A nanobody against an archaeal K Homology domain-containing protein

The starting design is a nanobody that sets all three of its CDR loops against a patch of strands and loops on an archaeal K Homology domain-containing protein. Every structure and outcome here is a computed prediction, untested in the laboratory.

Target sequence: MSSSGASDGRTSAASGSLVIPGDKISSDTSDRLGHGVMKLNGEMIATKLGYVVVKAGEISITPIHTAYFPRPGDLVIAYIEGMRSNIWFIDLNAPFNAILPMSLAPMKIDYGGTRDAMNVGTTILCRVQEVDEAHSSVVTMKGMGLRKVNSGFVDTIPPHLVGTISSGTNAIINQLKDASNCRIILGANGRIWVDGEPEGIRIVRNALAFVRDNEHSTDLAGAFASHLANGNGE

Starting design: QVQLVESGGGLVQAGGSLRLSCAASGISSKFVDMAWYRQDPGKQRALVARIMSDGGTNYDDSVKGRFTISRDNAKNTVHLQMNSLKPEDTAVYYCNADDLLRRAEYWGQGTQVTVSS

The predicted pose of the binder on its target:
Amino acid sequence: MSSSGASDGRTSAASGSLVIPGDKISSDTSDRLGHGVMKLNGEMIATKLGYVVVKAGEISITPIHTAYFPRPGDLVIAYIEGMRSNIWFIDLNAPFNAILPMSLAPMKIDYGGTRDAMNVGTTILCRVQEVDEAHSSVVTMKGMGLRKVNSGFVDTIPPHLVGTISSGTNAIINQLKDASNCRIILGANGRIWVDGEPEGIRIVRNALAFVRDNEHSTDLAGAFASHLANGNGE
Amino acid sequence: QVQLVESGGGLVQAGGSLRLSCAASGISSKFVDMAWYRQDPGKQRALVARIMSDGGTNYDDSVKGRFTISRDNAKNTVHLQMNSLKPEDTAVYYCNADDLLRRAEYWGQGTQVTVSS
């Protein structure tokens, strides 16, 4: 998937644009410098990867946190990527390590039985229990609804959009559930489990593709509403 | 900084005992497996005993019944009690820490054990 909104660094980026460090930013000369912006040789330069925001006379960069940063309490969709005799190594869709100790598994495991219980490639619903100073985490499968996942499919959106599609009284994710009649679980790590009839799955896949294609939109909710109004059911 | 410092090695007569200790610093005791390995000249290091973060232990067959691995999580130390020593036990013994959460392995500098006949 490619983004067409990224700056190439040859023209000044405007408010709402995605920028990388070194990009020139166009702004009112009276704007104050906020987070992620510096002045170099009379020019406004981005110092962070993110979106240009001009607000109340201040220009700043809202960073993209493209990596998932685990936080205690997060519900995530994860994969088993390895094991020892007493733990599994967990892929959280993050550049940080994660483990599931056998004491936090959803079933009783004898020592050495980790592989037989859950092998590499198994999909799990789990919750982040603790995170250390290096962003490494321990997950648990003890709790309501935490389990191995044996049906449906898993798709992915940028983790920084999870809050956007799940917030508000008419959240995008709820609109998708209604339109598709699918069971949908959104992980904090940007992974989405979807289970339902083929036509509903098609609706969800199309909608998630739209979300990914518009990840740089400053008004994703509005863009999504227009997408639905203009016949996303095709 | 992770540091593993071994002590307790030395020269001992066959049938005697030694207690090796390894003090770990800069590393958590949680989700860290600790082990003792030995190295004979010209060979790769071989596992002698391991104590897992949950307390489980694993021993090489040649040392079962004679060696006991233990750990003190409060002091972040691991010990190898070596009883009924044989000349074949002569080797350099290394402390090993396998930090499961960080997926990183650390080694001490080694301590010489020499068992004379």

Numbering is sequential along each chain, without an antibody scheme. The binder's K30 in CDR1 forms a salt bridge with target E130, while D98, R102 and R103 in CDR3 pair with target R84, D132 and E81, respectively. Binder F31, L100 and L101 cover a hydrophobic patch of target I87, I99, P101 and V138, and M52 in CDR2 rests against target N86 and Y111.

Round 1 makes R103M in CDR3, and predicted binding is much weaker. Arginine pairs with target E81 and lies along F89 and N97. Methionine keeps a long side chain but drops the charge, which may be the critical loss, although the variant cannot be placed reliably on the target.

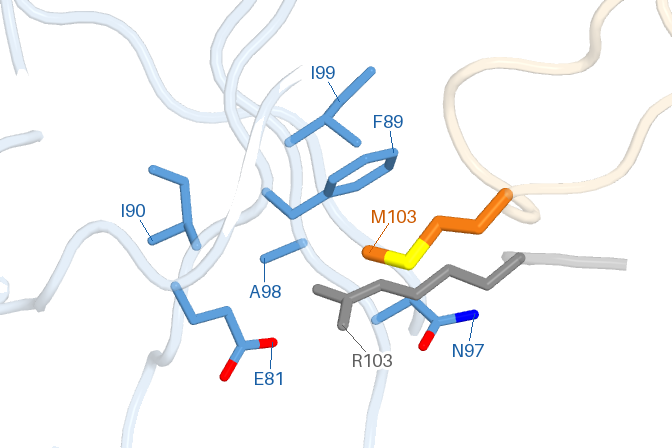
Binder R103M beside target E81, F89 and N97, with the old side chain gray, the new one orange and target residues blue. The close-ups each come from a single predicted structure, whose polar contacts are dashed; a bond that most other predictions lack is treated as absent in the text.

Round 2 combines S53V in CDR2 with R102I in CDR3, and the modelled interaction gets much weaker. S53 has no consistent contact to lose, whereas isoleucine cannot replace the salt bridge from R102 to target D132. That suggests a cause, but the substitutions are not separated and no dependable pose emerges.

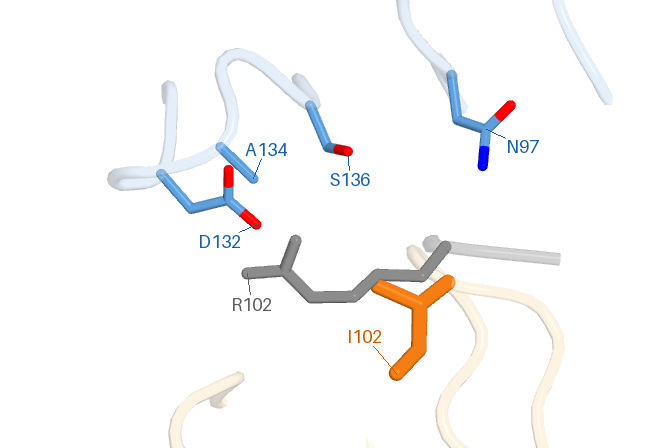
Binder R102I near target N97, D132 and S136.

In round 3, D54E and L100W together are predicted to impair binding. E54 gives CDR2 a hydrogen bond to target N86 that aspartate lacked, and tryptophan spreads over target R84, I87 and F89, where leucine met only I87. These added contacts do not explain the decline.

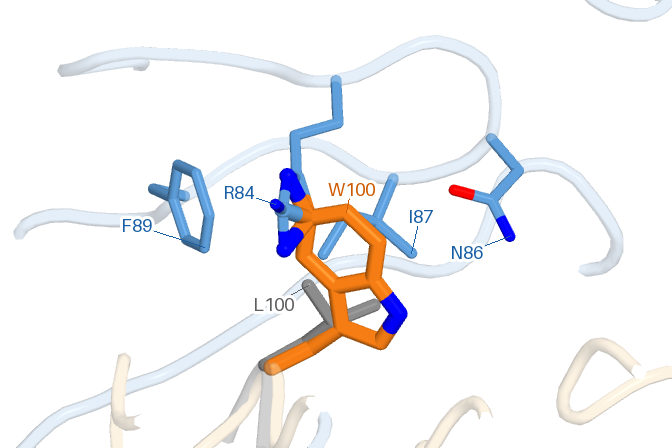
Binder L100W with target R84, I87 and F89.

Round 4 changes CDR1 with K30R and F31D, giving what is expected to be a much weaker binder. Its placement is uncertain. Arginine could in principle preserve the lysine's salt bridge to target E130, so the likelier problem is a carboxylate replacing the ring that covered nonpolar I99, P101 and V138.

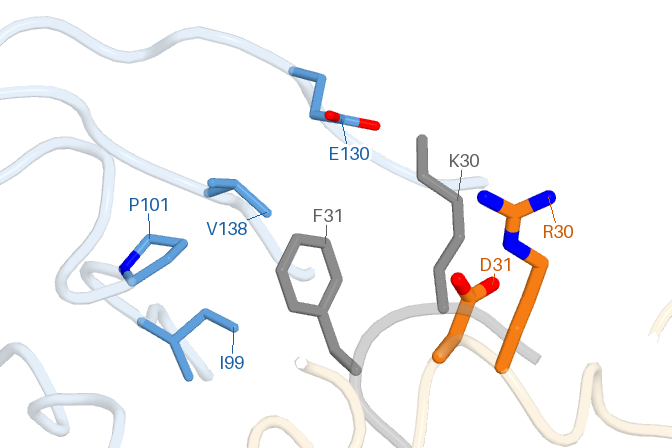
Binder K30R and F31D, laid onto the earlier pose, near target I99, P101, E130 and V138.

Round 5 introduces S53Y alone, and predicted binding is much stronger. Where serine made no lasting contact, tyrosine reaches the edges of target N86, I87 and P101. The ring may help cover this partly hydrophobic surface, though such light contact hardly explains so large a gain. This variant replaces the starting design as the current lead.

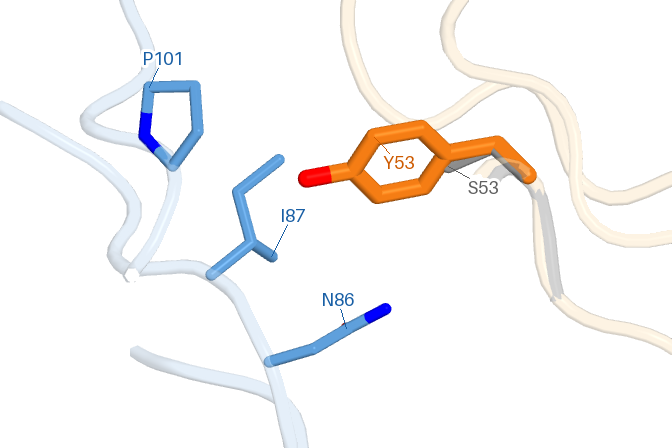
Binder S53Y near target N86, I87 and P101, with the earlier binder laid onto the variant's pose.

With L101T in round 6, the modelled interaction gets weaker. Both CDR3 residues make a backbone hydrogen bond to target N97 and sit against I99 and S136. Since the partners are unchanged, the smaller, more polar threonine presumably fits this surface less well.

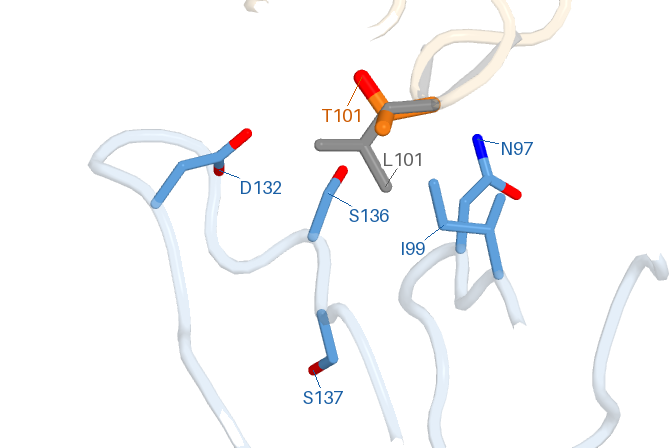
Binder L101T beside target N97, I99 and S136.

Round 7 pairs F31Y with E105T in CDR3, and predicted binding is about the same. Tyrosine keeps the phenylalanine's contacts with target I99 and V138 and adds P101, while binder Y53 settles against target N86. T105 gives up a glancing contact with target S7. Neither substitution is kept from this round.

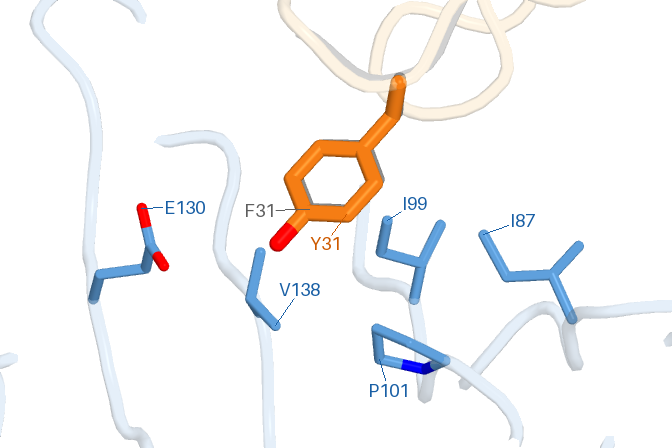
Binder F31Y with target I99, P101 and V138.

Round 8 tries Y53D and D98V, which are predicted to impair binding greatly. D53 hydrogen-bonds to target N86 but lacks the ring that brushed I87 and P101. V98 loses the salt bridge to target R84, which pairs with binder D33 instead. Either loss could contribute.

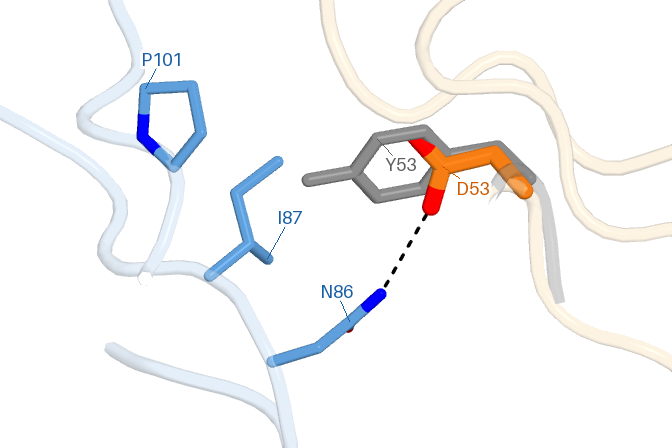
Binder Y53D near target N86, I87 and P101.

Round 9 makes Y53M by itself, and the variant is expected to be a much weaker binder. Methionine only grazes target I87, whereas tyrosine also reached N86 and P101. Hydrophobicity alone therefore seems insufficient here, and the flat ring or its hydroxyl may matter.

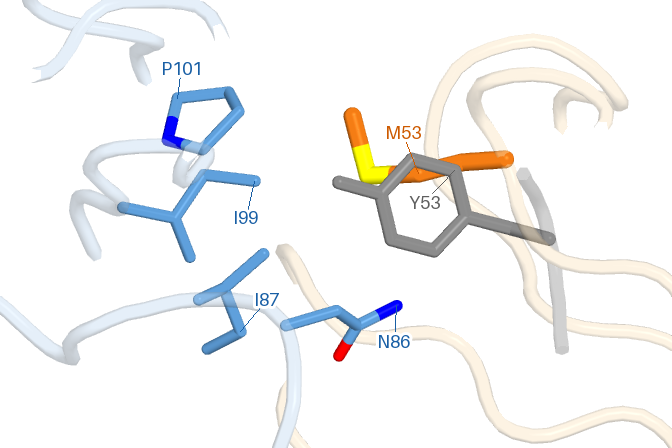
Binder Y53M beside target N86, I87 and P101.

In round 10, the CDR3 substitutions D98T and A104H leave the modelled interaction essentially unchanged. Threonine reduces the salt bridge with target R84 to a faint contact, and H104 loses the alanine's marginal touch on target D8. Binder D33 again pairs with R84, perhaps compensating, although binder R50 brings a like charge close. The current lead stays.

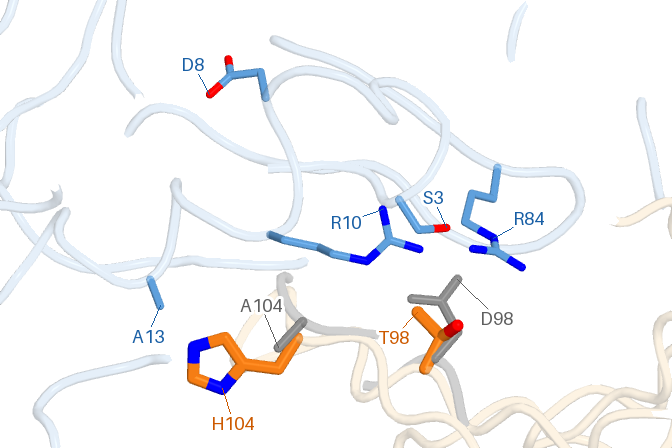
Binder D98T and A104H near target D8, R10 and R84.

Round 11 combines F31Y with R102H and is predicted to improve binding. Y31 again adds target P101 to I99 and V138. Histidine keeps the backbone hydrogen bond to target N97 and exchanges the D132 salt bridge for a hydrogen bond. N97 also gains a bond from binder R103 and loses one from L101. Since F31Y brought no net gain alongside E105T, histidine may contribute, but it is not tested alone. Both substitutions join Y53 in the current lead.

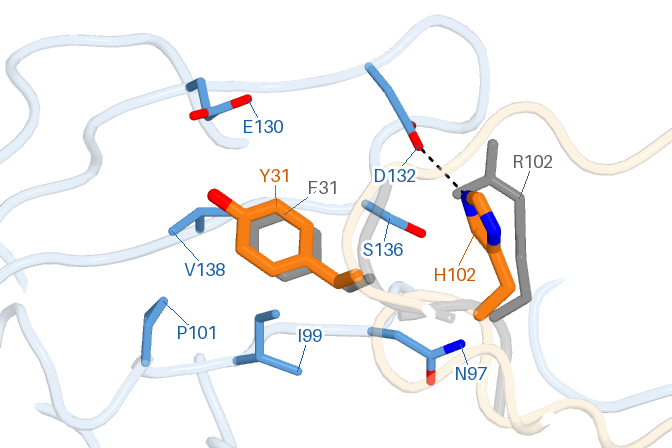
Binder F31Y and R102H with target N97, I99, P101, D132 and V138.

After L101F and R103K in round 12, predicted binding is weaker. Phenylalanine adds target D132 and V138 to the leucine's I99, S136 and S137. Lysine retains the salt bridge to target E81 and the packing against F89 and N97, but loses the arginine's hydrogen bonds to N97 and the A98 backbone. Those losses or an awkward fit of the ring may outweigh new polar contacts from binder D33, Y53 and D54.

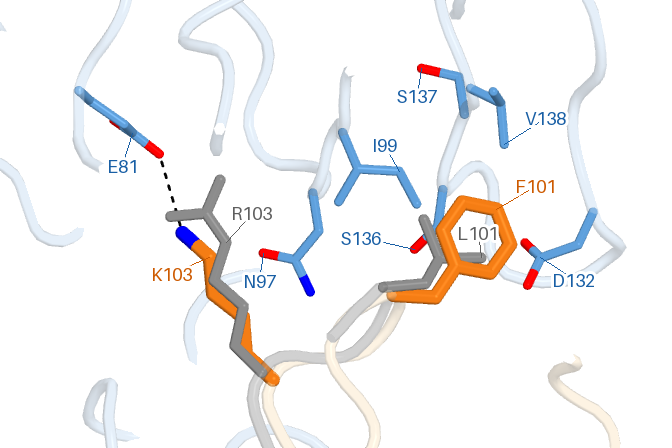
Binder L101F and R103K near target E81, N97, I99 and S136.

Round 13 brings Y53S and R103N, and the modelled interaction gets much weaker. Serine merely skims target N86, where tyrosine lay against N86 and I87. Asparagine leaves the arginine's site around target E81 and F89 for R10 and T11. The pose shifts, and binder G56 loses its backbone hydrogen bond to target Y111, suggesting that the replaced side chains help orient the nanobody.

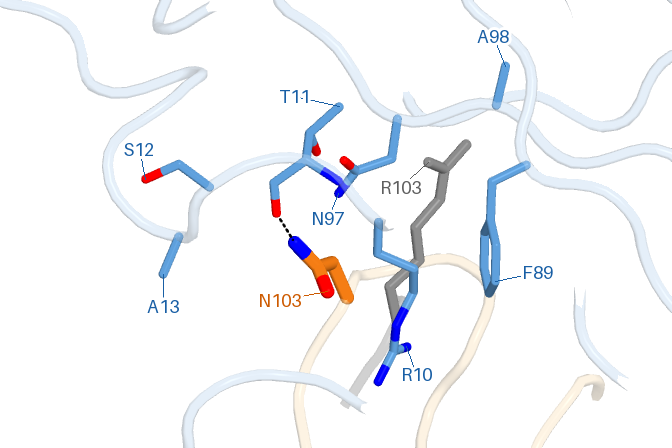
Binder R103N with target R10, T11, F89 and N97.

Y31L and D98Y, in round 14, are predicted to impair binding. Leucine makes only slight contact with target I99 and V138 and misses P101, all of which tyrosine covered. Y98 trades the salt bridge with target R84 for packing against R84 and F89, while binder D33 takes up the pairing. Poorer coverage at position 31 is a plausible cause, but the two effects cannot be separated.

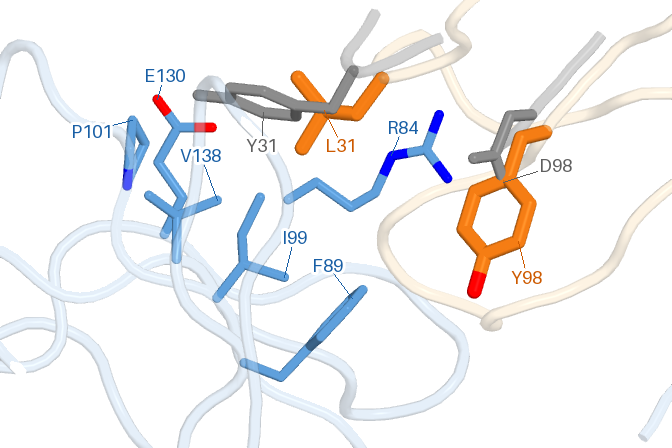
Binder Y31L and D98Y near target R84, F89, I99 and V138.

Round 15 makes L101Y, and the result is expected to be a weaker binder. Tyrosine keeps the leucine's contacts with target I99, S136 and S137, adds D132 and V138, and hydrogen-bonds to the S136 backbone. The extra contacts do not account for the outcome. As with phenylalanine, a bulky ring beside charged D132 may carry a cost in fit or displaced water.

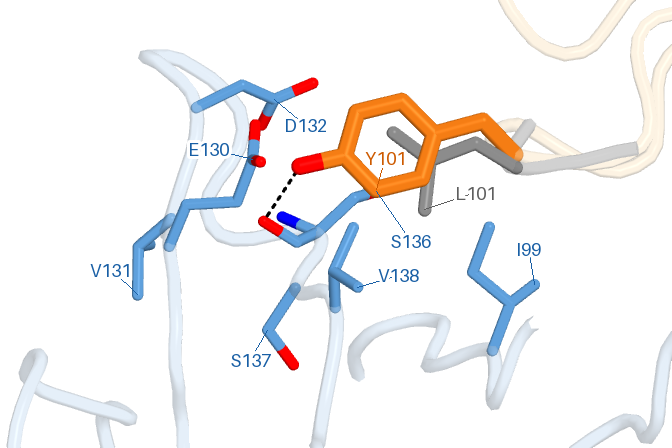
Binder L101Y beside target I99, D132, S136 and V138.

The best design overall comes from round 11. It carries F31Y, S53Y and R102H, and its predicted binding is much stronger than that of the starting design, with a confidently modelled interface.

Final design: QVQLVESGGGLVQAGGSLRLSCAASGISSKYVDMAWYRQDPGKQRALVARIMYDGGTNYDDSVKGRFTISRDNAKNTVHLQMNSLKPEDTAVYYCNADDLLHRAEYWGQGTQVTVSS

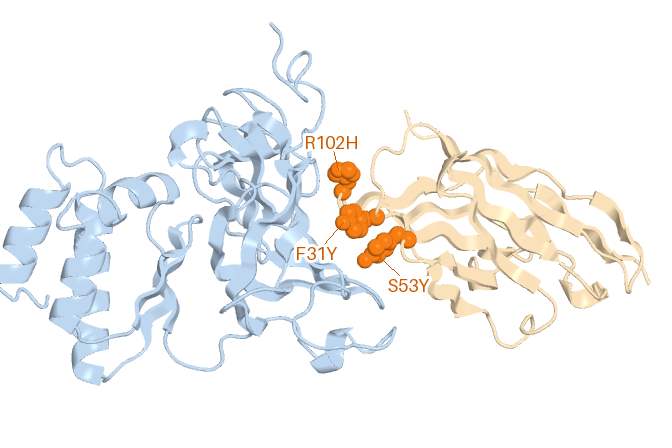
The whole final complex, with the target pale blue, the binder pale orange and the F31Y, S53Y and R102H side chains as orange spheres.

The predictions favor a binder that covers the target's hydrophobic patch and surrounds it with polar contacts. The clearest preference is tyrosine at binder position 53, against target N86 and I87. Position 31 appears to suit an aromatic ring, phenylalanine or tyrosine, over target I99, P101 and V138. Position 101 favors leucine, a medium-sized aliphatic side chain, against target I99 and S136. Arginine is preferred at 103, where it combines a salt bridge to target E81 with packing and hydrogen bonds. At 102, a polar partner for target D132 seems useful, with histidine doing best in company with Y31. The salt bridge from binder D98 looks replaceable, while M52, D54 and G56 complete the interface around target Y111.

The predictions argue against removing the ring at 53 or the charge at 103, and against threonine or aromatic residues at 101. Aspartate or leucine at 31, tryptophan at 100 and isoleucine at 102 are also suspect, though seen only in paired substitutions. On this surface, a larger side chain that touches more of the target does not reliably strengthen predicted binding.